The target was an IDEAL domain-containing protein from Bacillaceae.

Target sequence: MEATHYDDLSIYVPKNQLDKLITKVQEDQYRIFWGFNKGNMILNIYNSEVNNKLIFKRHKGYLELIEAKLKCESVLRVLDHDIAFTDQVALQTKEDLKRDSDAVYREIDYFLMELAHFKKRDDHQAVENIKKKLHELTEEWKQLGKS

Starting minibinder sequence: GLTIEEVPLSDAPEFDNKFEILRKFRIITDAGDTHLAYRVKGSFDDDEPKLGYFLVNKTLVAKFVNVEANPQELVEMIKSGEIPLPSGNSLDYQ

Folding the sequences together gives this model.
């Protein structure tokens, strides 16, 4: 399996599920090291050949998986078995992209109509404010078009 | 309570290649439990490398602590509870 990097995740993992994950990977003879960096918990699951990395943001009572670098199908399988990782990543990515694109499109459309309205009334300050807002939204739209 | 002694680097566990192992210590608790402490330099990210310790329990769960303490200062931090030793497979993330 080639190494796969997952960014911008939002998968909530209760403590008991993390404990089960650790137990299962140790049964497959992986080793664990972990620590904190900038308030996030970093968990490495490794052997002599591969290293898998999980990065969690801490919440009261549970962890939020926000980044993963996976190089091993057995670790991926454990994640899929307990938390449906592959399905949740696919759903999260689709939902994020759809929400952001739809929201930005609706805002652009709204402000174009307002621009026309205030141009008819010769409200120069409102026109300038709206042009600035449209510029910001257009830049955001271009970023959403980048993968 | 706790005693710490430096030991040879033989049989060191393989950590991520971003961590360089500098020194190895054995920590023995009053209950007779043995932990290992590895003085290391490195980082989890591509950030600037830092000095710290890996604390390793008997099930080989290793916890990184980012402290520049010498071994005696480390023992005092463990005794005070400022740095808990790793226990079993349950990670202390709270």
């Amino acid at each position: 399996m080639e190494a796969t990097h997952y960014d911008d995740l939002s998968i909530y993992v209760p403590k008991n599920q993390l404990d089960k994950l650790i137990t299962k990977v140790q049964e497959d003879q992986y080793r664990i090291f972990w620590g904190f960096n900038k308030g996030n918990m970093i968990l490495n699951i490794y052997n002599s050949e591969v290293n898998n990395k999980l990065i969690f943001k801490r919440h009261k009572g549970y962890l939020e998986l926000i980044e993963a670098k996976l190089k091993c199908e057995s670790v991926l399988r454990v994640l899929d078995h307990d938390i449906a990782f592959t399905d949740q990543v696919a759903l999260q990515t689709k939902e994020d992209l759809k929400r952001d694109s739809d929201a930005v499109y609706r805002e652009i459309d709204y402000f174009l109509m307002e621009l026309a309205h205030f141009k008819k009334r010769d409200d120069h300050q409102a026109v300038e404010n709206i042009k600035k807002k449209l510029h910001e939204l257009t830049e955001e739209w271009k970023q959403l078009g980048k993968s | 309570g706790l005693t710490i002694e430096e030991v040879p680097l033989s049989d060191a566990p393989e950590f991520d290649n971003k961590f360089e192992i500098l020194r190895k210590f054995r920590i023995i608790t009053d209950a007779g439990d043995t932990h290992l402490a590895y003085r290391v330099k490195g980082s989890f990210d591509d950030d600037e490398p830092k000095l710290g310790y890996f604390l390793v329990n008997k099930t080989l769960v290793a916890k990184f602590v980012n402290v520049e303490a010498n071994p005696q200062e480390l023992v005092e931090m463990i005794k005070s509870g400022e740095i808990p030793l790793p226990s079993g497979n349950s990670l202390d993330y709270q």

All structures and effects on binding were predicted by computation, and none was measured.

The first step, E14H+D16P, was worth a look because it improved predicted binding. At binder loop position 14, histidine kept the backbone hydrogen bond that glutamate had made to target Tyr46. Asp16 had rested against target Phe33 and hydrogen-bonded to Asn51, whereas Pro16 gave up that bond and lay against Phe33, Asn44 and Tyr46. Elsewhere, binder Leu91 gained a backbone hydrogen bond to target Lys15, and binder Tyr93 reached target Leu18. Proline may have stiffened the loop while offering nonpolar surface to the aromatic rings, but neither swap was tested alone. The double variant became the parent sequence.

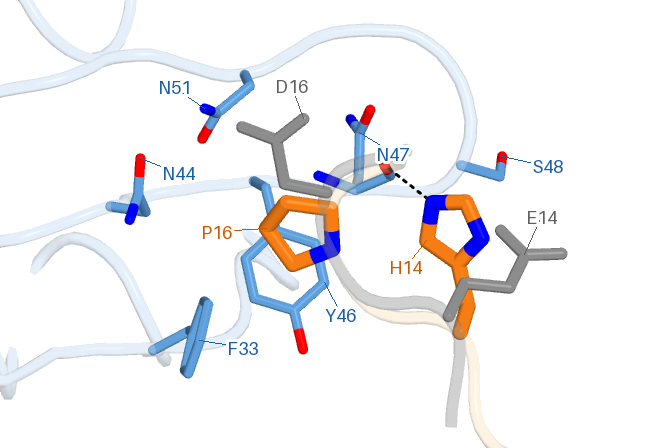
E14H+D16P, with old side chains in gray, new ones in orange and target residues, including Phe33, Asn44, Tyr46 and Asn51, in blue. Each close-up shows one of several predicted models, with close polar atoms joined by dashes; the text counts only contacts that most of the models share.

Predicted binding after D47K+F54Y was far worse than that of the parent sequence. Binder Asp47 had formed a salt bridge from its loop to target Lys38, and Phe54, in the binder's fourth strand, had touched target Phe33. The variant could not be placed reliably on the target. Repulsion between lysines, a hydroxyl in a nonpolar contact, or both could have been responsible, and the pair was dropped.

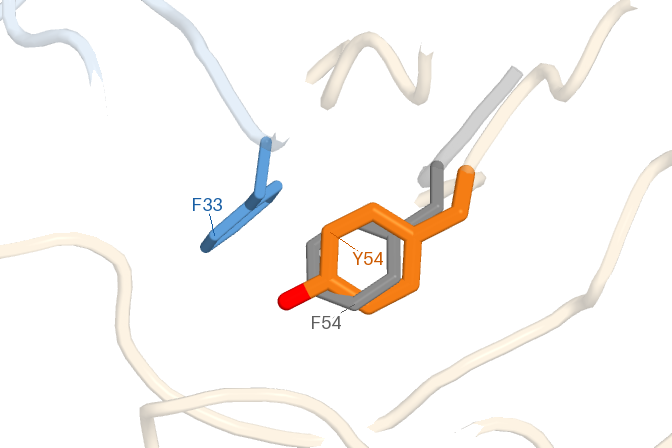
F54Y beside target Phe33.

K63F was predicted to leave the binder far less able to bind. Lys63 had lain against target Trp34 from the binder's fifth strand, between Ala62 and Phe64, whose backbones paired with a target strand. No dependable complex emerged, but a rigid ring may have fitted poorly where a flexible chain could follow the face of the tryptophan. Lysine stayed.

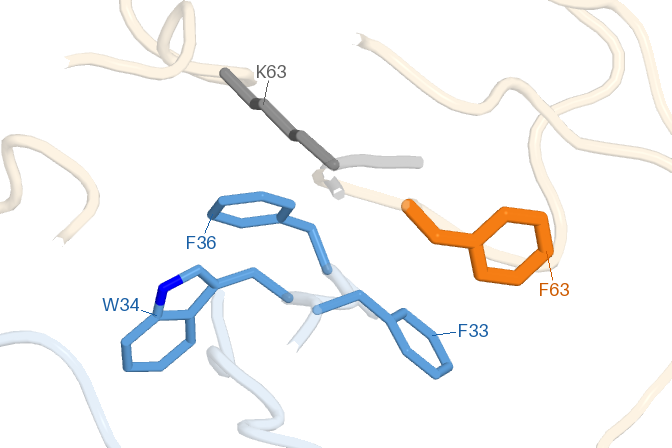
K63F with target Phe33, Trp34 and Phe36.

The computed effect of F44L on binding was neutral. Phe44, in a binder loop, had covered target Phe33, Trp34, Gly35 and Ile42. Leucine reached the same residues and also Phe36, while binder Asp45 gained contact with target Ile42. This patch apparently accepted hydrophobic bulk whether or not it was aromatic. The parent sequence kept Phe44.

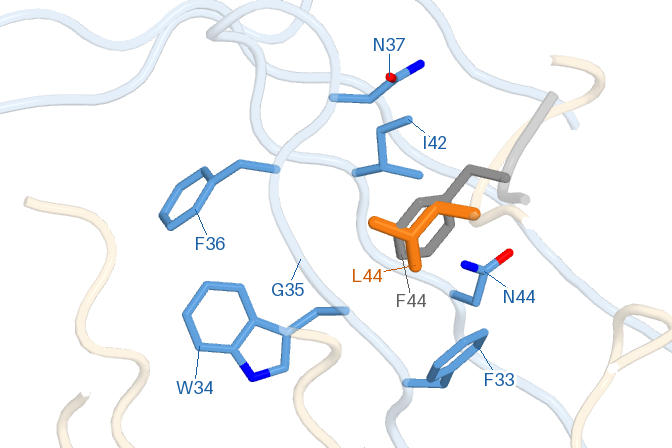
F44L against target Phe33 through Asn37, Ile42 and Asn44.

L91F merited attention because it severely impaired modelled binding. Binder Leu91 had nestled among target Ile22, from a helix, and Trp34 and Met41, from the strands. The variant had no well-defined binding mode, perhaps because this hydrophobic recess suited a branched aliphatic side chain and lacked room for a flat, larger ring. The swap was discarded.

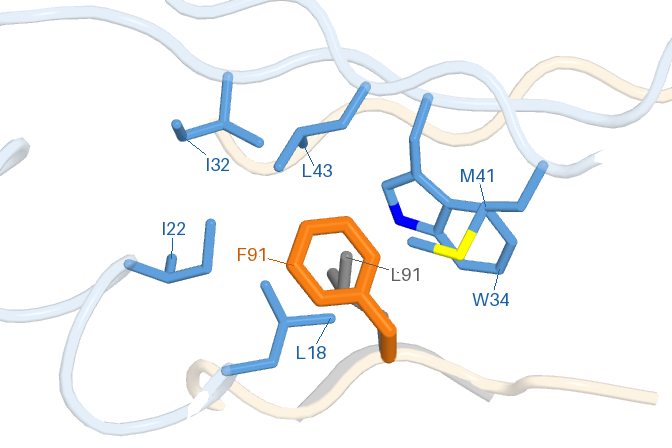
L91F among target Leu18, Ile22, Ile32, Trp34, Met41 and Leu43.

After S90R, binding was expected to be worse than that of the parent sequence. Binder Ser90 had hydrogen-bonded to target Lys15, and the position of its replacement was uncertain. Arginine would have brought a long, positively charged side chain close to that lysine, a plausible cause of the loss. Serine was retained.

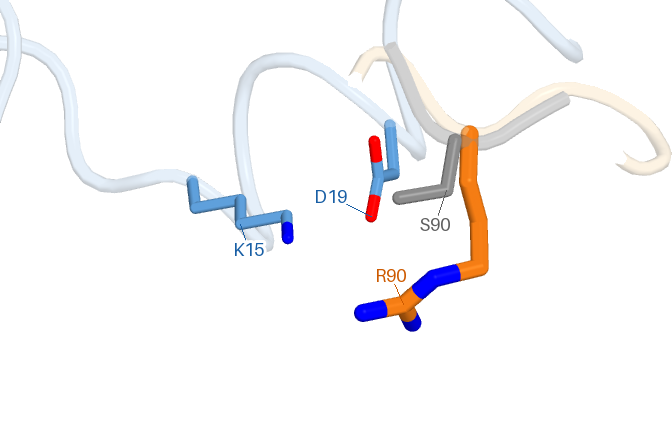
S90R near target Lys15 and Asp19.

The D92W variant was predicted to be much less able to bind the target. Asp92, in the binder's C-terminal loop, had leaned on target Trp34. Although tryptophan offered more surface, it yielded no trustworthy arrangement of the two proteins, and its bulk may have displaced the loop. It was not carried forward.

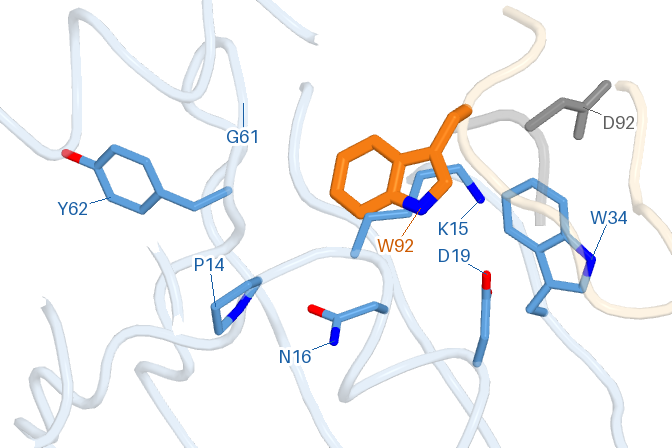
D92W laid onto the earlier design's pose, with target residues including Lys15, Asp19, Trp34 and Tyr62.

The effect of S90V on predicted binding was strongly negative. Valine was near serine in size but had no hydroxyl to offer target Lys15, and its branching could have strained the binder loop. Its contacts could not be established. Together with S90R, this step suggested a need for a small polar residue, and Ser90 again stayed.

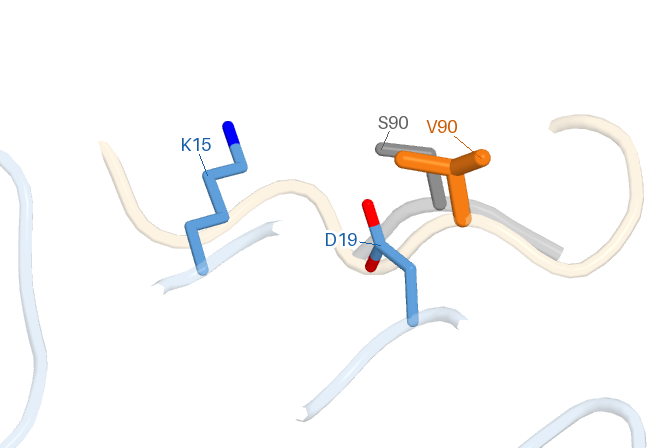
S90V near target Lys15 and Asp19.

F19L+K63Y was of interest because it sharply weakened computed binding. Phe19, in the binder's second strand, had contacted target Phe33, while binder Lys63 had lain along target Trp34. The variant gave no credible docking. The outcome echoed the earlier aromatic swap at position 63, although loss of the ring at position 19 might also have mattered. Neither change was kept.

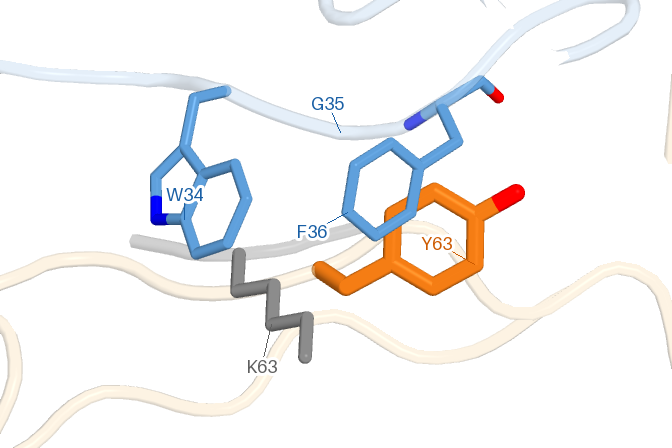
K63Y laid onto the earlier design's pose, with target Trp34, Gly35 and Phe36.

Modelled binding after Y93F was on par with that of the parent sequence. Binder Tyr93 had sat among target Lys15, Leu18, Phe36, Met41 and Leu63, with a backbone hydrogen bond to Arg58. Phenylalanine preserved all of this and added target Gly61 and Tyr62, while binder Leu91 reached target Leu18. The ring therefore seemed to matter more than the hydroxyl. The added contacts brought no evident benefit, and Tyr93 remained.

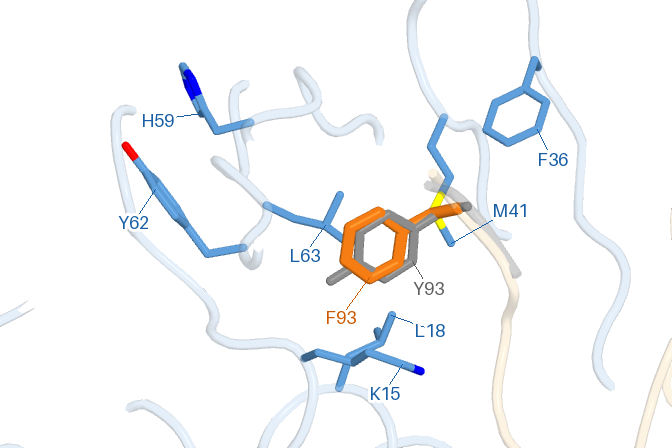
Y93F among target residues including Lys15, Leu18, Phe36, Met41, Tyr62 and Leu63.

N17E was predicted to leave the binder better able to bind. Asn17, in a binder loop, had made no consistent contact with the target. Glutamate touched target Phe33, hydrogen-bonded to Asn44 and formed a salt bridge with Lys53. Binder Phe44 also gained contact with target Asn37, while binder His14 lost its backbone bond to target Tyr46. Greater reach and a charge complementary to the lysine probably outweighed that loss, and N17E joined the parent sequence.

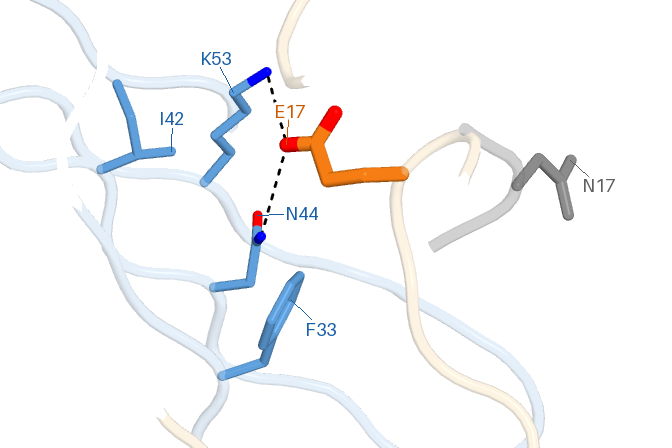
N17E with target Phe33, Ile42, Asn44 and Lys53, the old binder laid onto the new pose.

The computed effect of D92S on binding was negative. Where binder Asp92 had rested against target Trp34, serine only grazed Trp34 and Phe36. Binder Asn89 also lost contact with target Ile22, as did binder Tyr93 with target Leu18. Since both a larger and a smaller replacement had fared worse, aspartate's particular size or charge may have helped seat the whole loop. It was retained.

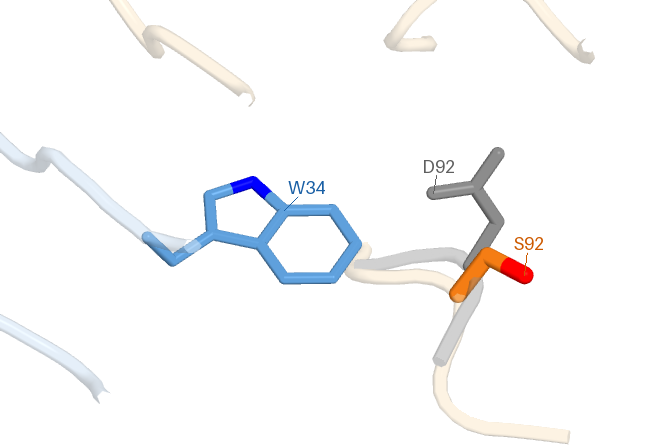
D92S beside target Trp34.

F15V deserved a look because it greatly impaired predicted binding. Binder Phe15 had only brushed target Tyr46 in the parent sequence, although it had touched target Phe33 in the starting design. The valine variant could not be positioned with any certainty, and so light a contact did not explain so large a loss. Phe15 stayed.

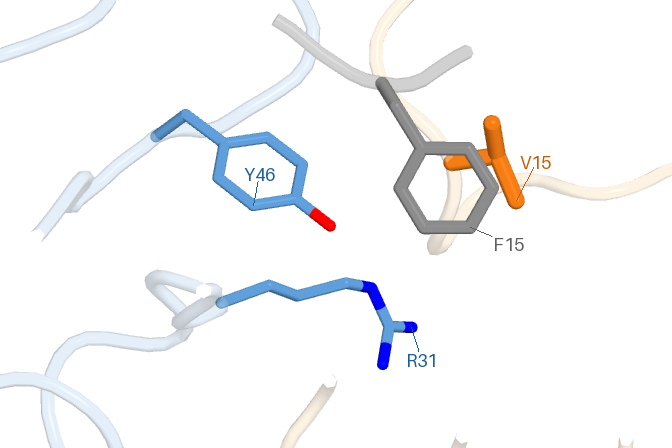
F15V with target Arg31 and Tyr46.

Predicted binding after F54I was far better than that of the parent sequence. Both side chains met target Phe33 from the binder's fourth strand, so the contacts alone did not account for the gain. Isoleucine, smaller and branched at the β-carbon, may have steadied the strand or left the target ring more room among the binder's phenylalanines. The swap entered the parent sequence.

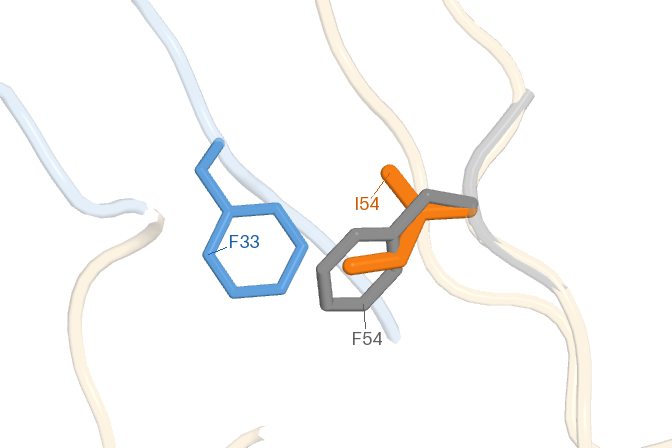
F54I beside target Phe33, the old binder laid onto the new pose.

The F44D+I54L variant was expected to be far less able to bind. Binder Phe44 had spanned target Phe33, Gly35, Phe36, Asn37 and Ile42, and binder Ile54 had adjoined the same Phe33. No reliable complex was obtained. Aspartate would have put a charge on a largely nonpolar patch, and leucine lacked isoleucine's β-branch, but their contributions could not be separated. Both were set aside.

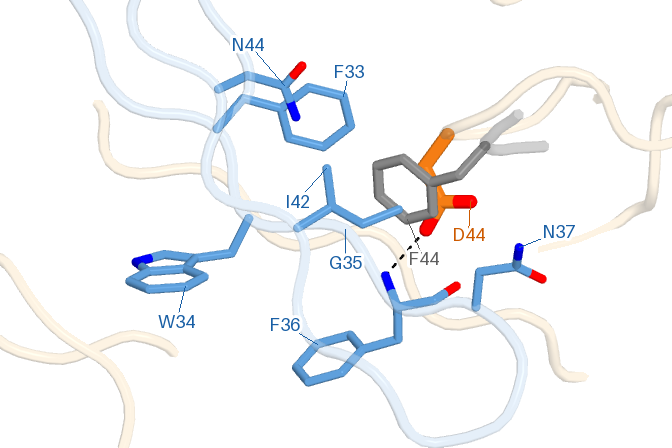
F44D against target Phe33 through Asn37, Ile42 and Asn44.

The best design of the series carried E14H+D16P+N17E+F54I. It was predicted to bind far better than the starting design, with a confidently modelled interface.

Final sequence: GLTIEEVPLSDAPHFPEKFEILRKFRIITDAGDTHLAYRVKGSFDDDEPKLGYILVNKTLVAKFVNVEANPQELVEMIKSGEIPLPSGNSLDYQ

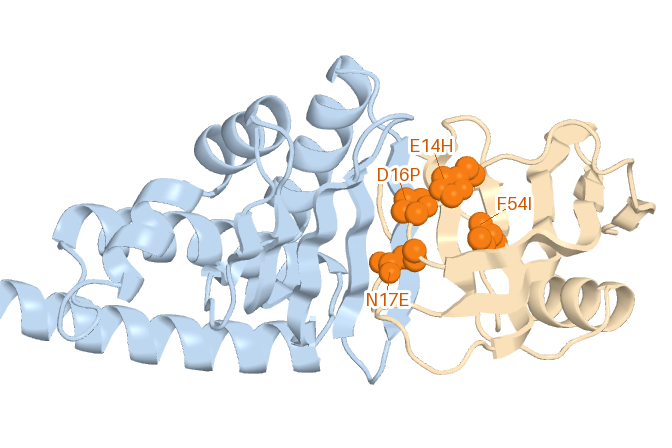
The whole final complex, with the target in pale blue, the binder in pale orange and side chains that differ from the start as orange spheres.

Overall, the predictions favored a binder that paired its fifth strand, through Ala62 and Phe64, with the backbone of target Ile32 and Trp34, and that surrounded target Phe33 with nonpolar side chains. Binder Phe15, Pro16, Phe19, Phe44 and Ile54 contributed to that enclosure, with isoleucine much preferred to phenylalanine at 54 and leucine an acceptable alternative at 44. Nearby, acidic residues matched the target's lysines: binder Glu17 and Asp45 faced Lys53, and binder Asp47 faced Lys38. In the binder's C-terminal loop, the predictions favored a small polar serine at 90, leucine at 91, aspartate at 92 and either tyrosine or phenylalanine at 93.

The predictions argued against aromatic replacements at binder positions 63, 91 and 92, valine at 15, arginine or valine at 90, and serine at 92. Leucine at 19, aspartate at 44, lysine at 47 and tyrosine or leucine at 54 were also suspect, though each appeared only alongside another swap.